The transcriptional regulator MraZ of Pseudomonas fluorescens presents a chemically mixed site: exposed strand backbone, loops rich in charged side chains, and helical surface that is partly polar and partly hydrophobic. A binder must displace water from these groups and offer them suitable partners in return. Here an 86-residue helical minibinder is mutated step by step. All structures and outcomes are computed, so even plausible effects on binding remain unmeasured predictions.

The target sequence is: MFRGANAISLDAKGRLAMPSRYRDELVSRSSGQLIVTIDAVDPCLCVYPLDEWELIETKLRALPSLREENRRLQRLLIGNAVDLELDGSGRFLVPPRLREYAKLDKRAMLVGQLNKFQLWDEDAWNAVSAADLAAIQQPGAMPDELRDLIL

The starting binder is: SNGLSPDQKAQLEAQPDLSEEERKKWALTQAYAEQGAAIQNQINMTTLAIFWFKKGGDKKKAKEAEEKLARLQKELAENKAADKKV

Folding the sequences together gives this model.
Amino acid sequence: MFRGANAISLDAKGRLAMPSRYRDELVSRSSGQLIVTIDAVDPCLCVYPLDEWELIETKLRALPSLREENRRLQRLLIGNAVDLELDGSGRFLVPPRLREYAKLDKRAMLVGQLNKFQLWDEDAWNAVSAADLAAIQQPGAMPDELRDLIL
Amino acid sequence: SNGLSPDQKAQLEAQPDLSEEERKKWALTQAYAEQGAAIQNQINMTTLAIFWFKKGGDKKKAKEAEEKLARLQKELAENKAADKKV
């Protein structure tokens, strides 16, 4: 399970270094093979280990394809998916089209999200984090089913 | 390489396809990014502290935390300005 936010920077070739604490798991699970696609909700990219992505594809394939909302998800998630592989130094190159979608500049945040990562532009991540913090502080923002959660 | 984590030092050494200037710029930007993330974490924690002090009625501590937040926001702006010069 992936946790934490990691400040990472693009190098002059446009590559990002996967933090070393995740590398052993990614190599053992899928030989360093990743899938990057857009996030359907947030203005960021999703980065999956290949084995986790295969579970996602199985679920998407099972959706009734005649419904427009299902075709929309398939176009967005599968149609934008790109195979990546960690190189010998643990780096990966996000294609320019996906970098443009997420508006990635030289400073990025790689955020663990349990079974996957999100890859954000640094400023966008800080803005959404501030907005989330403000939203959770509003009266009644906590869903009823989470009120018994001990933090 | 001063101020770089062991992971970042290993990545710097593993980039022989970059020029010396490109490696230097990457290392500086990575160091600023890590510093900026640390400042942002303090901003988030101070923002939460302000919320809890106000909810608990402790106006003095809330004001002290608001002053700390302002200093941290200035530090983050300086971090980003310094990185832009790289």

In the starting model, the binder's second helix runs across the site. Its Q30 hydrogen-bonds to the strand at target A7 and S9, Q40 hydrogen-bonds to target N126, and L48 and F51 rest on target L133 and Q137. The preceding loop pairs D17 with target R15 and R91, while the first helix reaches target S20 and the third meets target K106, R107 and D123. This design is the current lead at the outset, and each mutant is made from, and compared with, the lead of the moment.

The mutant L18->D/N44->F ranks about the same as the start and is not kept. In the binder's loop, L18 lies against target D11 and K13, whereas aspartate forms salt bridges with target K13, R15 and R91. In the second helix, F44 covers target L133, which asparagine only grazes. Losses elsewhere, including the packing of binder Q30 on target I8, may offset these gains.

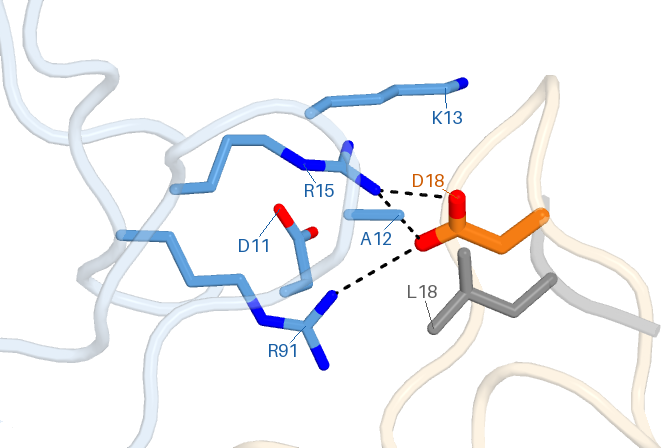
L18->D is shown with the old side chain in gray, the new one in orange, and target D11, A12, K13, R15 and R91 in blue. The close-ups each come from a single predicted structure, whose polar contacts are dashed; a bond that most other predictions lack is treated as absent in the text.

W26->Y, in the second helix, also leaves the ranking essentially unchanged. Tryptophan hydrogen-bonds to the backbone of target S9 and leans on target D11. Tyrosine gives up that bond and lies along target S9, L10 and D11, apparently an even trade.

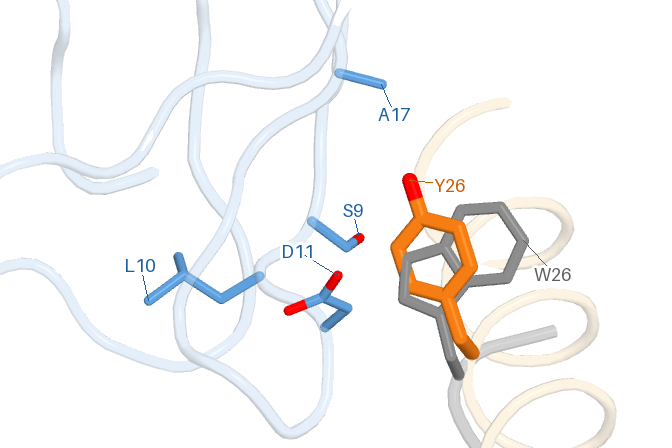
W26->Y is shown beside target S9, L10, D11 and A17.

W26->H ranks slightly better and becomes the current lead. Histidine preserves tryptophan's contacts, and it also packs against target S9 and hydrogen-bonds to its hydroxyl. A compact ring that can both donate and accept hydrogen bonds may fit this polar spot more easily, though the added bond need not be the cause.

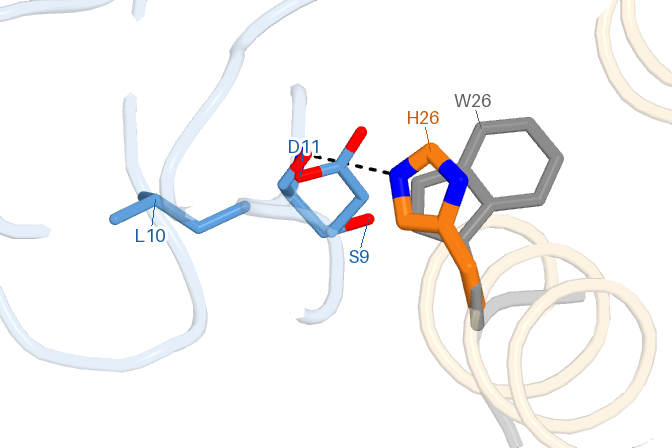
W26->H appears with target S9, L10 and D11.

Q30->L/G36->W ranks far worse and is discarded. Both positions lie in the second helix, and the mutant cannot be placed reliably on the target. Leucine lacks the amide with which Q30 engages the backbone of target A7 and S9 and the S9 hydroxyl. Tryptophan adds great bulk where glycine just brushes target R107. Either change could be responsible.

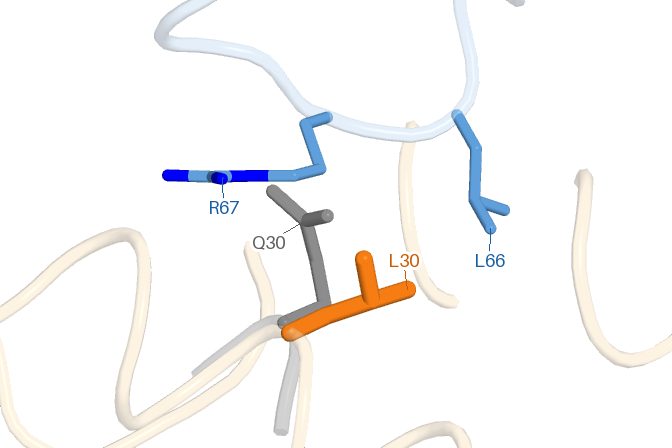
Q30->L is drawn near target L66 and R67, with the old binder superimposed on the new pose.

With Q15->E/H26->W, the ranking holds level and the lead is unchanged. Loop residue Q15 has a marginal contact with target R91, and glutamate finds no lasting partner despite its complementary charge. Tryptophan keeps the bond to the backbone of target S9 and reaches target A17, but loses the bond to the serine hydroxyl.

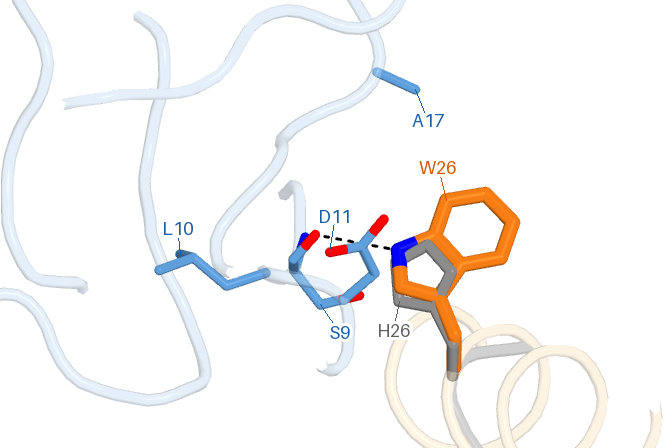
H26->W is seen against target S9, L10, D11 and A17.

D17->E is expected neither to help nor to hurt, so aspartate stays. Either acid bridges from the binder's loop to target R15 and R91. The longer glutamate lies along target K13 and R15 but gives up the salt bridge to K13, suggesting that this basic patch accepts either length.

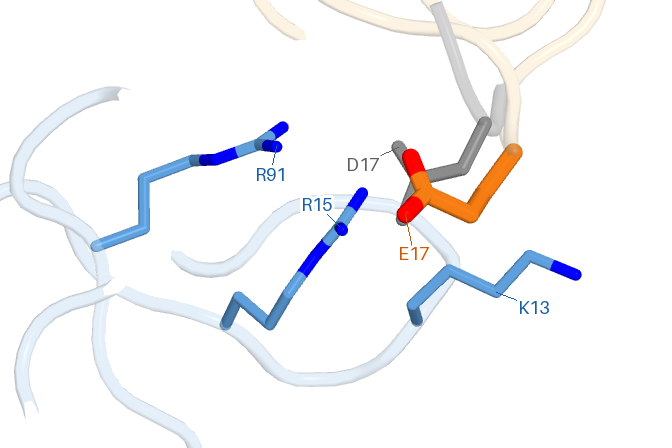
D17->E is shown among target K13, R15 and R91.

H26->W/Q40->Y ranks worse than the current lead and is dropped. Tryptophan here retains the hydrogen bonds to both backbone and hydroxyl of target S9. Farther along the second helix, tyrosine still touches target N126 but loses the hydrogen bond made by glutamine. That loss may matter, although the effects of the mutations cannot be separated.

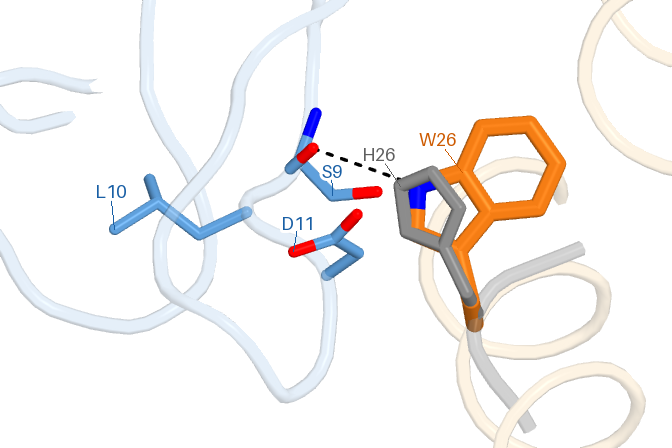
H26->W is drawn with target S9, L10 and D11.

D17->E/E22->D makes no appreciable difference to the ranking and is not adopted. E17 maintains the salt bridges to target R15 and R91, though not the contacts with target K13. In the second helix, D22 rests on target A12 just as glutamate does. Both mutations conserve charge, which may be why they are tolerated.

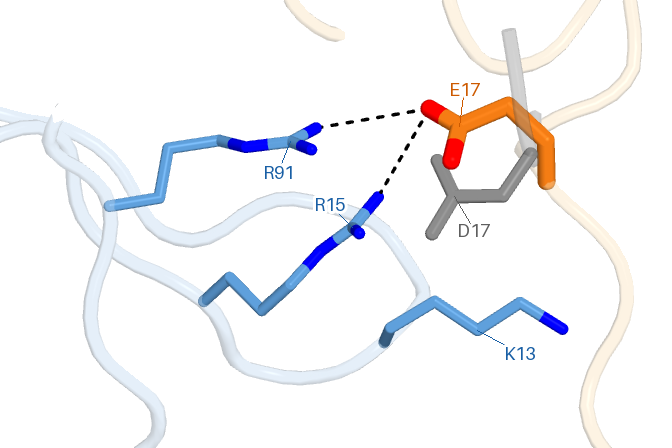
D17->E appears beside target K13, R15 and R91.

Q42->E/F51->Y ranks alongside the current lead without replacing it. Both positions belong to the second helix, but neither residue at 42 makes a persistent target contact. Tyrosine at 51 meets target Q137 as phenylalanine does, so its added hydroxyl seems to offer little.

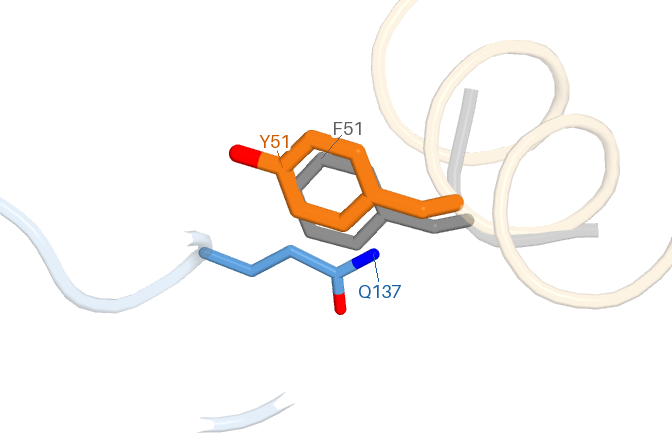
F51->Y is shown next to target Q137.

For A14->E/L18->D, both in the loop, the outcome is again neutral and neither mutation is kept. Position 14 loses its backbone hydrogen bond to target S89. D18 exchanges leucine's packing for salt bridges to target R15 and R91, while binder D17 loses its bridges to those same arginines. The new acid appears simply to take over its neighbour's partners.

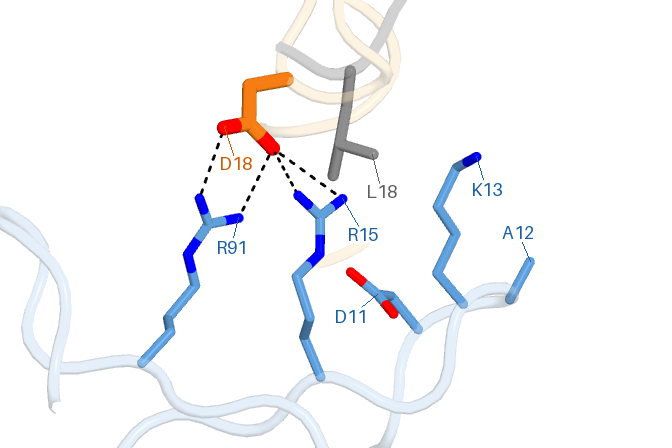
L18->D is drawn among target D11, A12, K13, R15 and R91.

Q11->L/N44->V is expected to help slightly and is carried forward as the current lead. The local contacts do not explain why: first-helix position 11 only skims target A17 before and after, and valine makes less contact with target L133 than asparagine does in the preceding lead. Elsewhere, binder D7 gains contacts with target P19 and the S20 backbone, and binder Q15 hydrogen-bonds to target R91, while binder Q40 loses its bond to target N126.

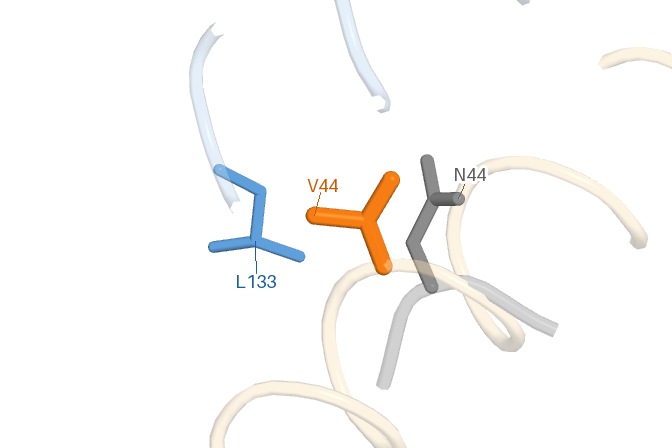
N44->V is shown beside target L133.

R23->E/Q40->N ranks about level with this new lead, which stays. Binder R23, in the second helix, has no stable target partner, whereas glutamate forms a salt bridge with target R91. N40 restores a hydrogen bond to target N126. Binder D7, however, loses its hold on target P19 and S20, which may cancel the gains.

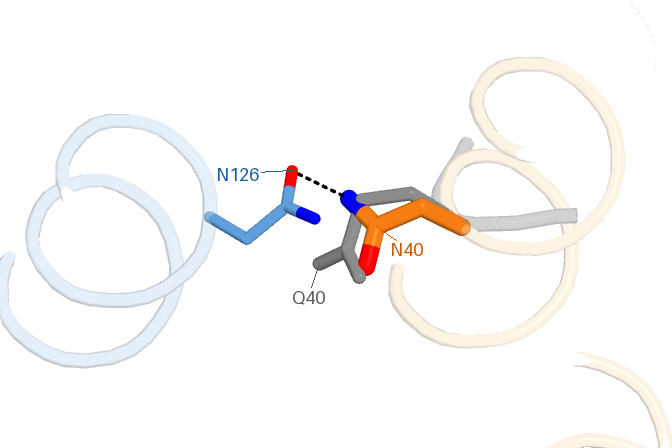
Q40->N appears with target N126.

D7->E/H26->W produces no clear shift in rank and is set aside. In the first helix, D7 hydrogen-bonds to target S20, which E7 scarcely contacts. Tryptophan keeps histidine's contacts and extends to target R15, L16 and R91, but binder L18 and E22 lose their packing on the target loop from D11 to K13. Contact seems to be redistributed to no net benefit.

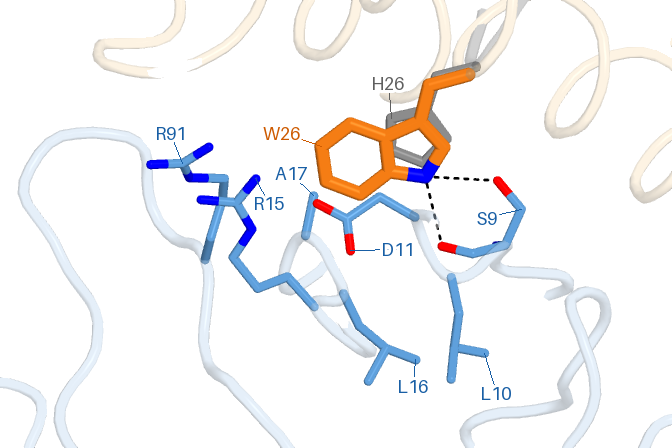
H26->W is shown amid target S9, L10, D11, R15, L16, A17 and R91.

On its own, D7->E likewise ranks about the same, and D7 remains. This time glutamate preserves the hydrogen bonds to the backbone and hydroxyl of target S20, and trades packing on target P19 for a salt bridge to target R23. An exposed ion pair often yields little, because both charges are already well hydrated, and that may apply here.

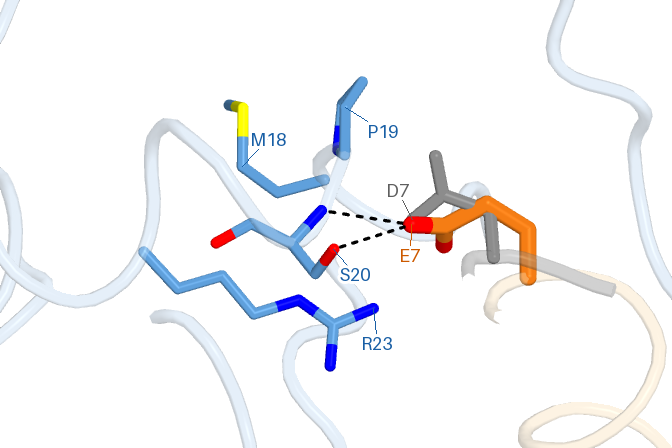
D7->E is drawn near target M18, P19, S20 and R23.

T29->Q/Q30->I is expected to hurt greatly and is rejected. In the lead, T29 rests on target K106, while Q30 packs against target I8 and hydrogen-bonds on either side of it. The mutant has no dependable modelled placement. The contribution of T29->Q is unknown, but isoleucine, like leucine earlier, has no side-chain group to satisfy the strand, which makes loss of the glutamine the likely common cause.

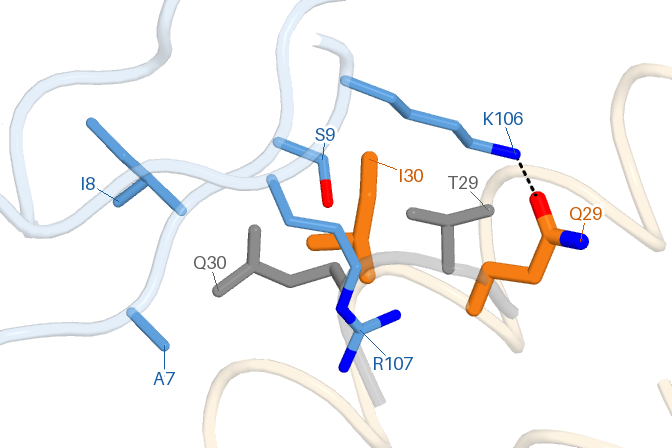
T29->Q/Q30->I is shown with target A7, I8, S9, K106 and R107.

H26->W alone ranks worse, so histidine is retained. Tryptophan makes the same hydrogen bonds to target S9 and even adds packing on target R91, so missing bonds at this position cannot explain the result. Binder L18, however, loses contact with target D11 and K13, and binder D7 with target P19. The larger ring may be accommodated at the expense of the surrounding fit.

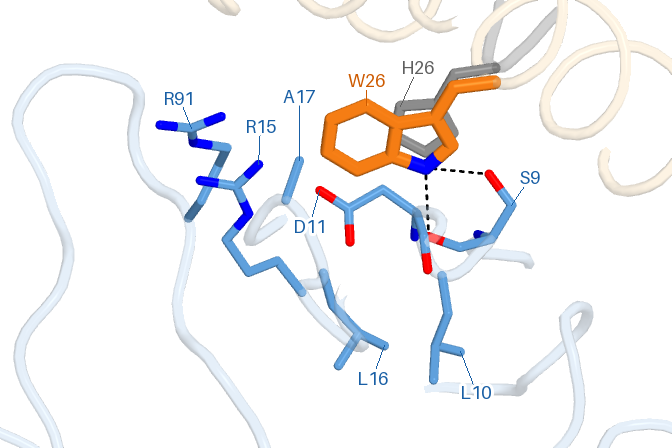
H26->W appears among target S9, L10, D11, R15, L16, A17 and R91.

Q40->N/V44->N ranks better and becomes the current lead. N40 hydrogen-bonds to target N126, where glutamine in the preceding lead only packs. One helical turn away, the restored N44 settles against target L133, which valine hardly reaches. Short amides plausibly suit the spacing between these helices, but neither mutation can take sole credit, and Q40->N brings no gain when paired with R23->E.

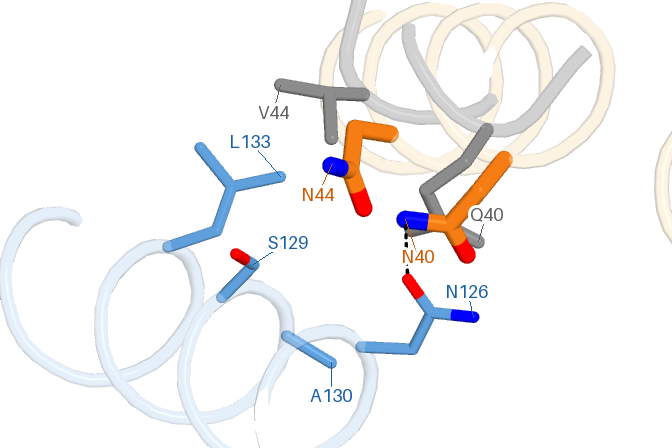
Q40->N/V44->N is drawn against target N126, S129, A130 and L133.

This mutant is the best design overall. It differs from the start by Q11->L/W26->H/Q40->N and ranks far better than it, with an interface predicted at moderate confidence.

Its sequence is: SNGLSPDQKALLEAQPDLSEEERKKHALTQAYAEQGAAINNQINMTTLAIFWFKKGGDKKKAKEAEEKLARLQKELAENKAADKKV

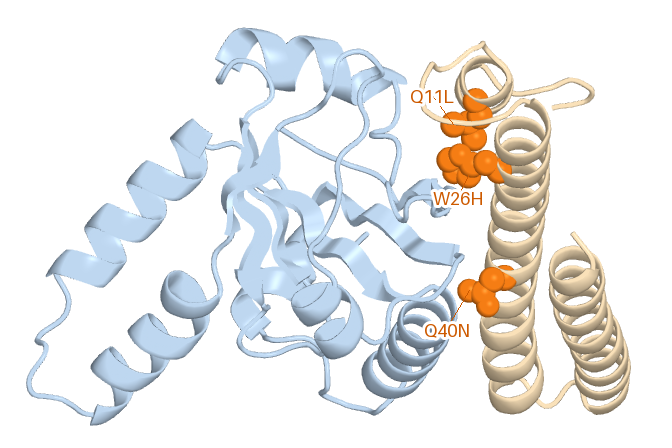
The whole final complex is shown with the target in pale blue, the binder in pale orange, and the side chains that differ from the start as orange spheres.

The predictions favor, above all, a binder that satisfies the target strand from A7 to S9 with polar side chains. Glutamine at binder position 30 appears central, since both mutants that put an aliphatic residue there rank far worse, although each carries another mutation. At binder position 26, histidine is modestly preferred, and mutants returning to tryptophan rank level or worse.

Along the target helix, the favored combination is asparagine at binder positions 40 and 44, facing target N126 and L133, with binder T47, L48 and F51 continuing the packing over target L133 and Q137. The basic patch at target R15 and R91 is served by either acid at binder position 17, and an extra acid next door shows no advantage. At the margins, binder D7 meets target S20, binder N79 and D83 meet target R107, and binder K80 pairs with target D123. Binder L11 is retained without an evident interface role.

The predictions argue against removing the amide at binder position 30 and, less certainly, against large aromatic rings at 26, 36 and 40. They favor compact, well-placed hydrogen-bonding groups over added bulk or charge that displaces existing contacts.